# Mutating a minibinder against an Immunity protein 63 domain-containing protein

Bacterial target sequence: MIAQLKDLQKRKDLQEKIYEIGRIINAPRSWLIVLYQPVNDGSPYVSIQGEELFYTSSERGCEISRKPISSLDELMYFIFEGATSMMALDYELDNRVEGQDFRRIYFSKQIELMSKLSPQWGERCRKEIEEILSSSPYSS

Starting binder sequence: MYWYRKRVIDLMARGYSSEEALDRALEELRERIRAAGAEVDEELERELEELREEIRERLRASSR

Predicted starting complex, target first:
């Protein structure tokens, strides 16, 4: 199942599915490209090690991050969490409320985007944000 | 570029100012490069500083 990504057709099928999902929120396709080799600018890629998958980043030939991928749903979550984070920040910058903690707009927008893609991803995103806020409450 | 930008955003999400996040993420990147067995030499340091400036501009860090 995870080893499916050794098959080039399965990689193409996954990429097309990710593009289709991303259209729901108008995510730029350039932020949705699934890489399988490092480009060494920190862009994440899928590393396949036997039957294990890792969401990996490399900078100048150095592996700087590695997260295990337990399923294709988990991989898609990582991809869309990254894309929606960037979209949410752009939205906040364009809609900034002076004097307010920027995270109010930023978190609200990211949860909205993730929820449009999947109720389960939206709920997961919201819980992760609640954990952040429990230790770092809004300042204003 | 992608890892650094995302890390800066994540640190800001945890309550750091944009300037603090830019600096902390860059130091974390240096630490991870060293942990991978590479030296952070003068050329690499210059490239890292350019990366920080690029991301600062994209974040419009003066608002944070």
């Amino acid at each position: 199942m995870i080893a499916q990504l050794k098959d080039l057709q399965k990689r193409k099928d996954l990429q097309e599915k990710i593009y289709e999902i991303g259209r729901i929120i108008n995510a730029p396709r350039s932020w949705l490209i699934v890489l399988y080799q490092p480009v060494n600018d920190g862009s994440p890629y899928v590393s396949i090690q036997g039957e294990e998958l890792f969401y990996t980043s490399s900078e100048r030939g150095c592996e700087i991050s590695r997260k295990p991928i337990s399923s294709l749903d988990e991989l898609m979550y990582f991809i869309f969490e990254g894309a929606t984070s960037m979209m949410a920040l752009d939205y906040e910058l364009d809609n900034r409320v002076e004097g307010q903690d920027f995270r109010r707009i930023y978190f609200s927008k990211q949860i909205e985007l993730m929820s449009k893609l999947s109720p389960q991803w939206g709920e997961r995103c919201r819980k992760e944000i609640e954990e952040i806020l429990s230790s770092s409450p809004y300042s204003s | 570029m992608y890892w650094y930008r995302k890390r800066v955003i994540d640190l800001m999400a945890r309550g750091y100012s944009s300037e603090e996040a830019l600096d902390r993420a860059l130091e974390e990147l240096r630490e991870r490069i060293r942990a991978a067995g590479a030296e952070v030499d003068e050329e690499l340091e210059r490239e890292l500083e350019e990366l920080r400036e690029e991301i600062r501009e994209r974040l419009r860090a003066s608002s944070r």

All structures here are computed rather than measured, as is every verdict on whether a mutation helps, harms or leaves binding alone.

## Candidate 1: A38L

Binder A38 sits in a loop and only grazes target C62. With leucine there, predicted binding is weaker, so the starting design remains the reference. L38 does rest against C62, and the contacts do not explain why this closer fit is unfavorable.

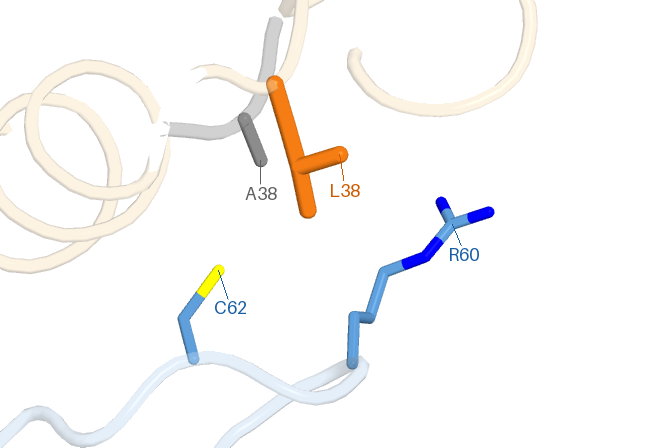
A38L near target R60 and C62, with the old side chain gray, the new one orange and target residues blue, as in all close-ups. Throughout, dashed lines are the polar contacts of just the one model drawn; the text counts only contacts that most of the models share.

## Candidate 2: R14P + R32K + A36I + R60K

Binder R14 hydrogen-bonds through its backbone to target S136. In helix 2, R32 lies against target I64 and hydrogen-bonds to its backbone, while A36 touches target C62. The binder's R60 forms a salt bridge with target D94.

The combination is predicted to be strongly deleterious and is dropped. The model cannot place this binder reliably. Proline lacks a backbone NH and may disrupt helix 1, though no single mutation can be blamed.

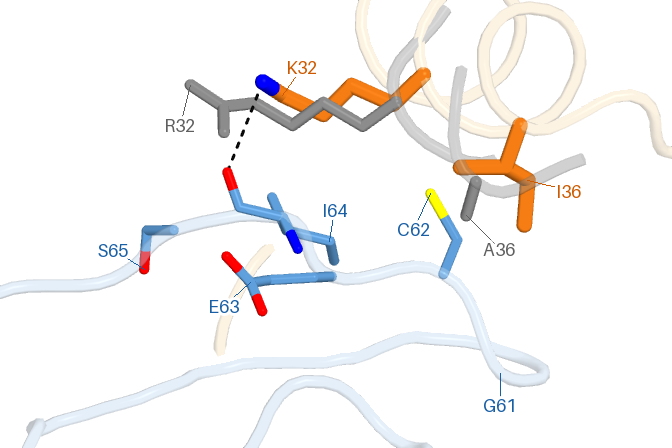
R32K and A36I beside target G61, C62, E63, I64 and S65.

## Candidate 3: M12I

M12, in binder helix 1, leans on target F102. By the model, the isoleucine version is far less likely to bind, and M12 stays. No dependable bound arrangement emerges. Both residues are hydrophobic, so shape is the likely issue: methionine can bend around an aromatic ring, whereas isoleucine is shorter and branches near the backbone.

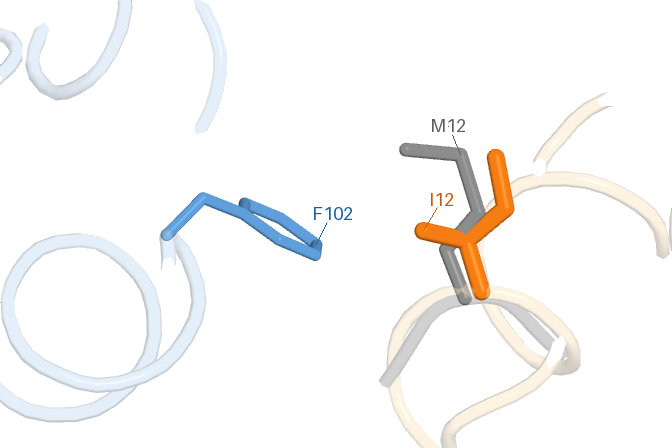
M12I next to target F102.

## Candidate 4: I33L

Binder I33, in helix 2, makes only glancing contact with target C62 and I64. The leucine mutation is predicted to be beneficial, and this candidate becomes the reference.

L33 settles against target E59, C62 and I64. Moving the branch one carbon outward probably helps the side chain reach these strand residues. Leucine also tends to suit a helix better than isoleucine does.

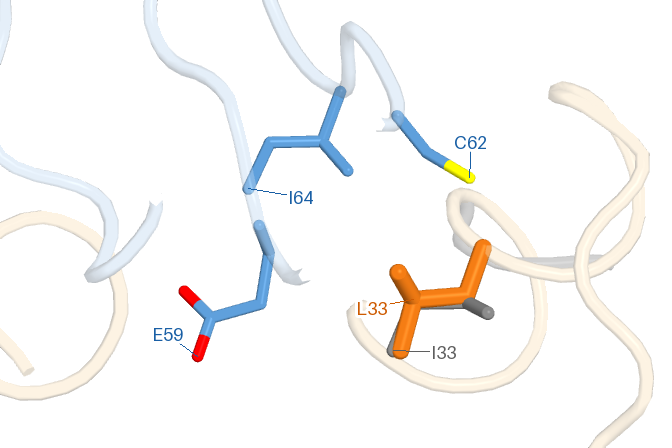
I33L with target E59, C62 and I64.

## Candidate 5: W3Y + I9A + E47G + L59I

Binder W3 covers target G42, S57 and I64 and shares a backbone hydrogen bond with G42. Binder I9 rests on target L89 and Y106, E47 pairs with target R60, and L59 brushes target L89 and L93.

This set is far inferior by the score and is discarded. Its position on the target is too uncertain to read contacts. Shrinking two hydrophobic side chains while removing a salt bridge could plausibly undermine several parts of the interface at once.

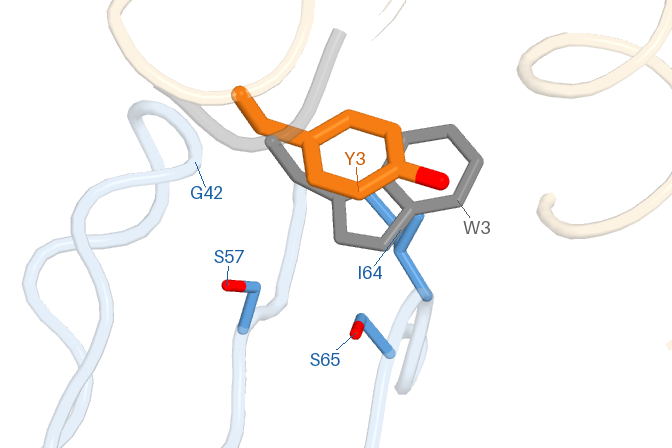
W3Y among target G42, S57, I64 and S65.

## Candidate 6: M1E

The binder's first residue makes a backbone-to-backbone hydrogen bond with target D41. Predicted binding weakens with glutamate, leaving the reference unchanged.

E1 keeps that bond and adds one from its backbone to target E59. Binder Y2 gains contact with target G42, but W3 loses its G42 hydrogen bond and S57 contact, and K6 leaves target S85. A negative charge near the acidic D41 and E59 may unsettle this end of the binder.

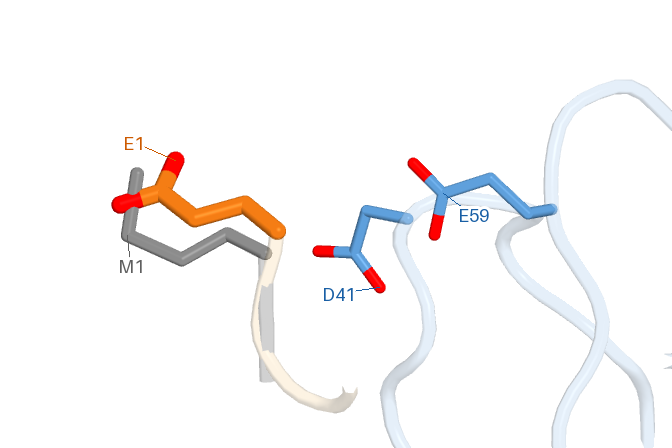
M1E alongside target D41 and E59.

## Candidate 7: A13L + G15L + L33I + L59G

Binder A13 touches target F107 and hydrogen-bonds through its backbone to R103. Binder G15 skims target R103 and S136, L33 meets target E59, C62 and I64, and L59 lightly contacts target L89 and L93.

The model rates this candidate much less likely to bind, and it is set aside. The binder changes position, and its Y2 loses target D41, S43 and P44. L13 spreads across target F102, R103, Y106 and F107, but L15 finds no lasting partner, I33 retains only E59, and G59 hardly reaches the target. Reversing the helpful I33L probably contributes.

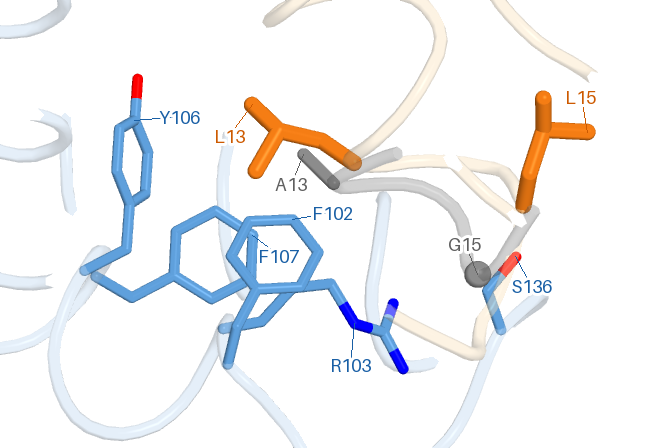
A13L and G15L near target F102, R103, Y106, F107 and S136.

## Candidate 8: R32K

Binder R32 lies along target I64 and hydrogen-bonds to its backbone. Lysine is predicted to be neutral, so the reference keeps arginine. K32 preserves both interactions, suggesting that either long side chain with a donor at its tip will serve. Elsewhere, binder Y2 gains target M86 and L33 loses target I64.

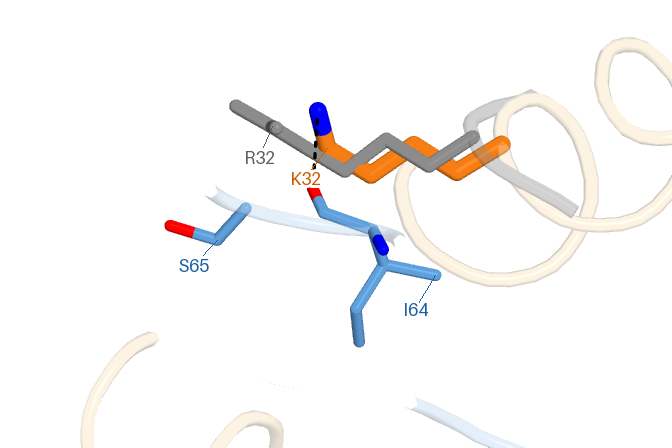
R32K beside target I64 and S65.

## Candidate 9: M1S

Binder M1 is still hydrogen-bonded, backbone to backbone, to target D41. Serine gives stronger predicted binding, and the reference now carries M1S + I33L.

S1 exchanges the D41 bond for a hydrogen bond to target E59. Binder Y2 picks up target M86, while W3 releases target S57. A small, uncharged hydroxyl plausibly suits this acidic spot because it can donate to a carboxylate without the repulsion glutamate would bring.

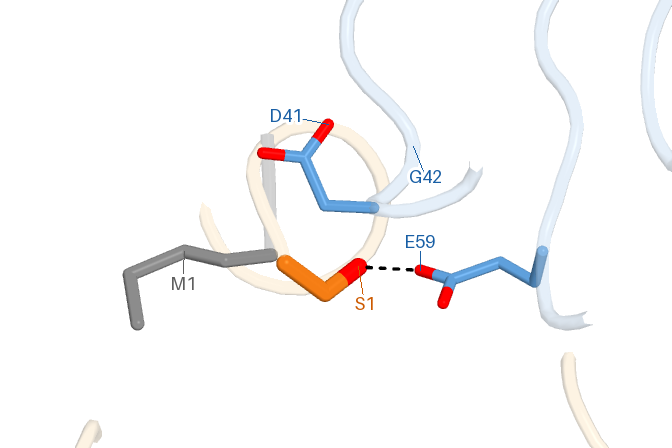
M1S with target D41, G42 and E59.

## Candidate 10: R32K

With S1 in place, binder R32 still touches target I64 and bonds to its backbone. Predicted binding is essentially unchanged by lysine, and the reference stands. K32 again reproduces both interactions. Binder R14 loses target I132 and L33 loses target I64, so those contacts appear dispensable.

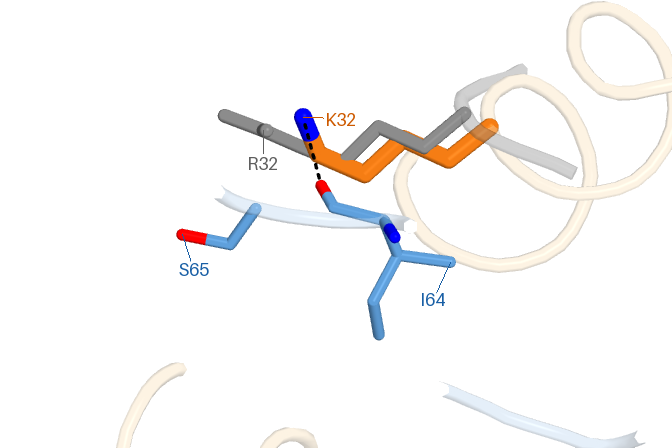
R32K against target I64 and S65.

## Candidate 11: W3F + M12G + L33R + E47K

Binder W3 sits on target G42 and I64, M12 on target F102, and L33 on target E59, C62 and I64. Binder E47 forms a salt bridge with target R60.

Predicted binding is much weaker, and none of these mutations is kept. The binder sits differently: F3 holds only I64, G12 scarcely reaches F102, and R33 trades its packing for a hydrogen bond to the E59 backbone. K47 puts a positive charge beside target R60. Lost hydrophobic contact and charge repulsion may both contribute.

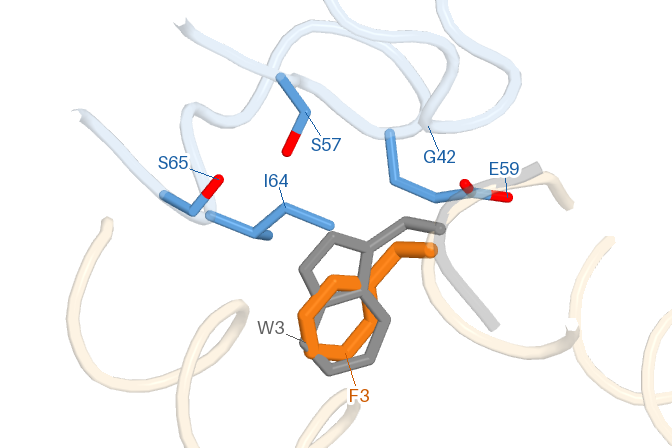
W3F near target G42, S57, E59, I64 and S65.

## Candidate 12: Y4F + K6L + A13M + E47I

Binder Y4 has no consistent target partner. Binder K6 pairs with target E81 and touches S85, A13 meets target F107 and bonds to R103, and E47 pairs with target R60.

By the score, the result is greatly inferior, so the reference holds. F4 remains unengaged, while M13 keeps the R103 bond and contacts target F102, Y106 and F107. L6 merely grazes target M86, and I47 has no stable contact. Losing both salt bridges may outweigh the extra packing, although neither loss is tested alone.

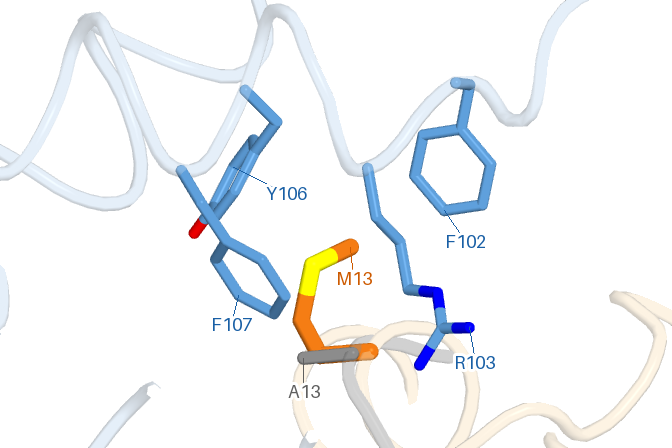
A13M among target F102, R103, Y106 and F107.

## Candidate 13: R32K + A36G + A38L + I55M

Binder R32 contacts and hydrogen-bonds to target I64, A36 rests on target C62, and A38 just brushes C62. Binder I55, in helix 3, has no regular contact with the target.

Together these mutations make binding more likely, by the model, and all four enter the reference. K32 keeps the I64 interactions, G36 largely withdraws from C62, and L38 lies against target R60 and C62. M55 stays unengaged. Binder R58 gains a salt bridge with target D90, and W3 regains target S57.

A38L alone was unfavorable, so context seems to matter. Glycine at 36 may make room for the leucine, but the credit cannot be assigned to any one mutation.

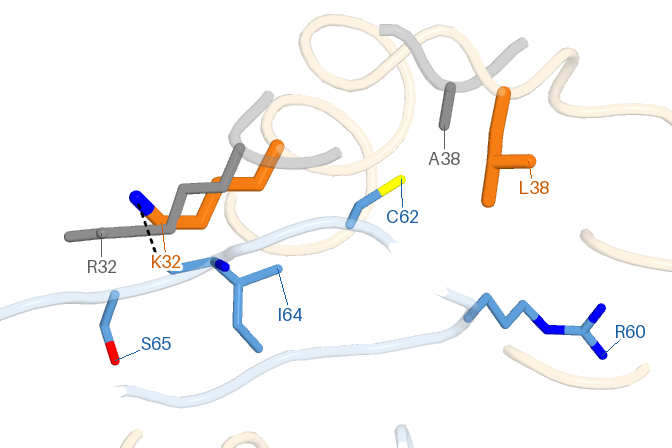
R32K and A38L with target R60, C62, I64 and S65.

## Candidate 14: L38V

Binder L38 lies against target R60 and C62. Valine scores about the same, and the reference retains leucine. V38 only skims both residues, binder W3 loses target S57, and binder S62 gains a hydrogen bond to the backbone of target L93. Close packing at position 38 appears to be optional.

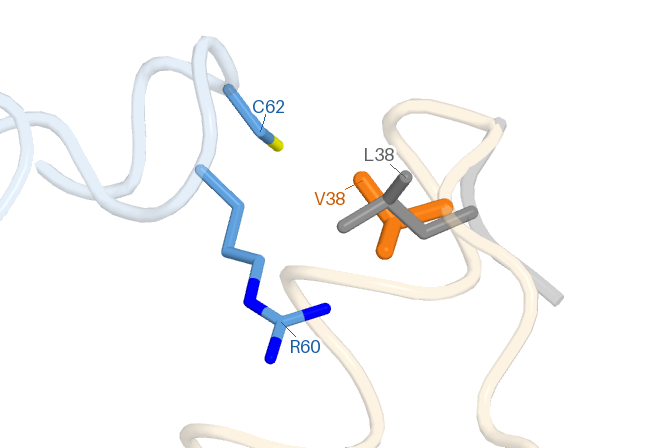
L38V beside target R60 and C62.

## Candidate 15: W3Y + A13L + G36K + R58K

Binder W3 contacts target G42, S57 and I64, with a backbone hydrogen bond to G42. Binder A13 meets target F107 and bonds to R103, G36 grazes target C62, and R58 pairs with target D90.

The set is predicted to be deleterious and is not adopted. Y3 touches target G42, I64 and S65 but lacks the hydrogen bond. L13 broadens its contact with the aromatic patch, and K58 keeps the salt bridge. K36 reaches C62 as L38 loses it, and binder L29 leaves target I64. The smaller ring at 3 or crowding at 36 could be responsible.

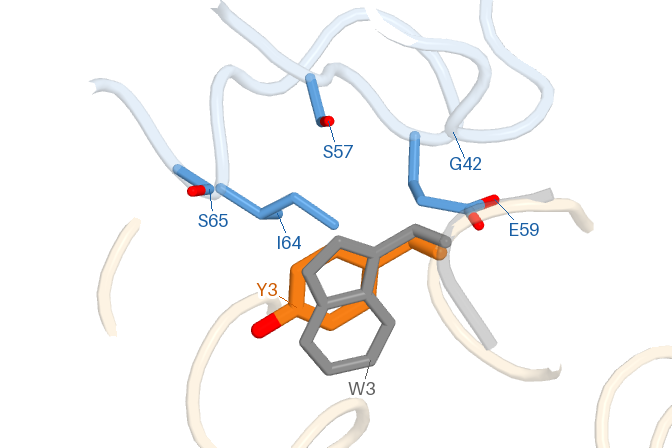
W3Y with target G42, S57, E59, I64 and S65.

## Candidate 16: L51E

Binder L51, in helix 3, makes no persistent contact with the target. Glutamate has a neutral predicted effect and is not carried forward. E51 likewise finds no partner, which probably explains the tolerance. Binder W3 loses target S57, a contact that seems to come and go at little cost.

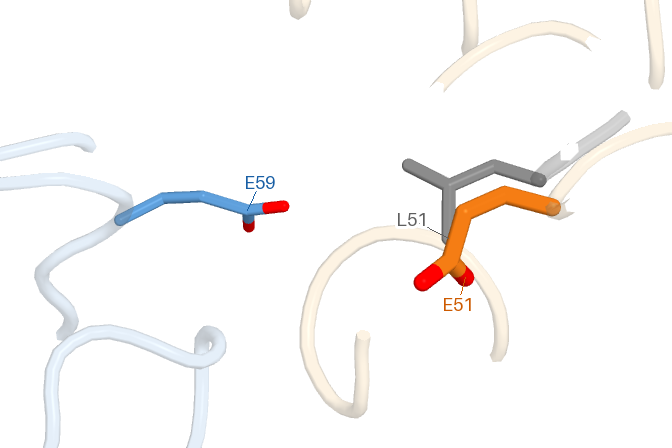
L51E shown with target E59.

## Candidate 17: L44V

Binder L44, also in helix 3, leans on target R60. The valine version is about as likely to bind, by the model, so L44 stays. V44 hardly reaches R60, while binder W3 loses target S57 and L38 loses target C62. These contacts apparently contribute little.

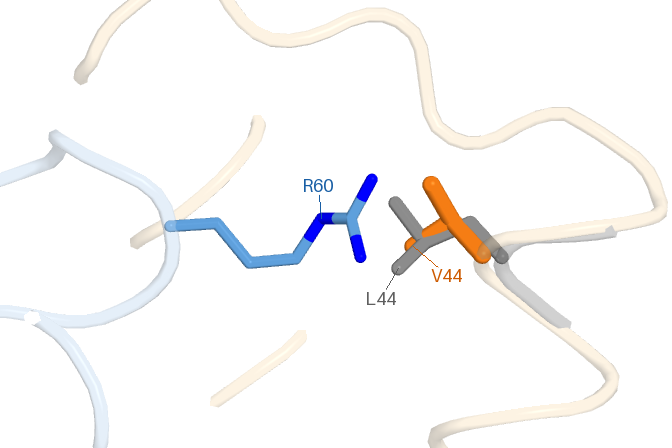
L44V next to target R60.

## The resulting design

Candidate 13 is the best overall, carrying M1S + R32K + I33L + A36G + A38L + I55M. It is far superior to the start by the score, and its interface is predicted with confidence.

Final binder sequence: SYWYRKRVIDLMARGYSSEEALDRALEELREKLRAGGLEVDEELERELEELREEMRERLRASSR

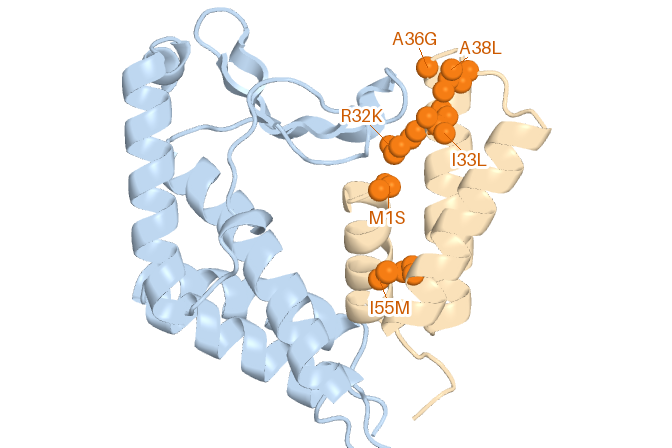
The final complex, with the target pale blue, the binder pale orange and side chains that differ from the start as orange spheres.

## What this target wants from a binder

The clearest predicted preferences come from single mutations: a small hydrogen-bond donor at binder position 1 for target E59, flexible methionine at 12 against target F102, and leucine at 33 against target E59 and C62. Position 32 accepts arginine or lysine for bonding to the target I64 backbone.

In the models, binder helix 1 carries much of the interface. Y2 and W3 hold the target's D41 to P44 loop, W3 also covers I64, I9 meets M86, L89 and Y106, and A13 sits by R103 and F107. Salt bridges join binder K6, E47 and R58 to target E81, R60 and D90, respectively. The predictions favor keeping these aromatic, hydrophobic and charged residues, although those that were mutated changed only in groups. Binder positions 38 and 44 tolerate valine, and 51 tolerates glutamate.

The predictions argue against glutamate at binder position 1, isoleucine at 12 or 33, and leucine at 38 as a lone change to the start. Less certainly, they discourage smaller rings at 3, bulkier residues at 13 or 36, proline at 14, and removing the salt bridges at 6 and 47.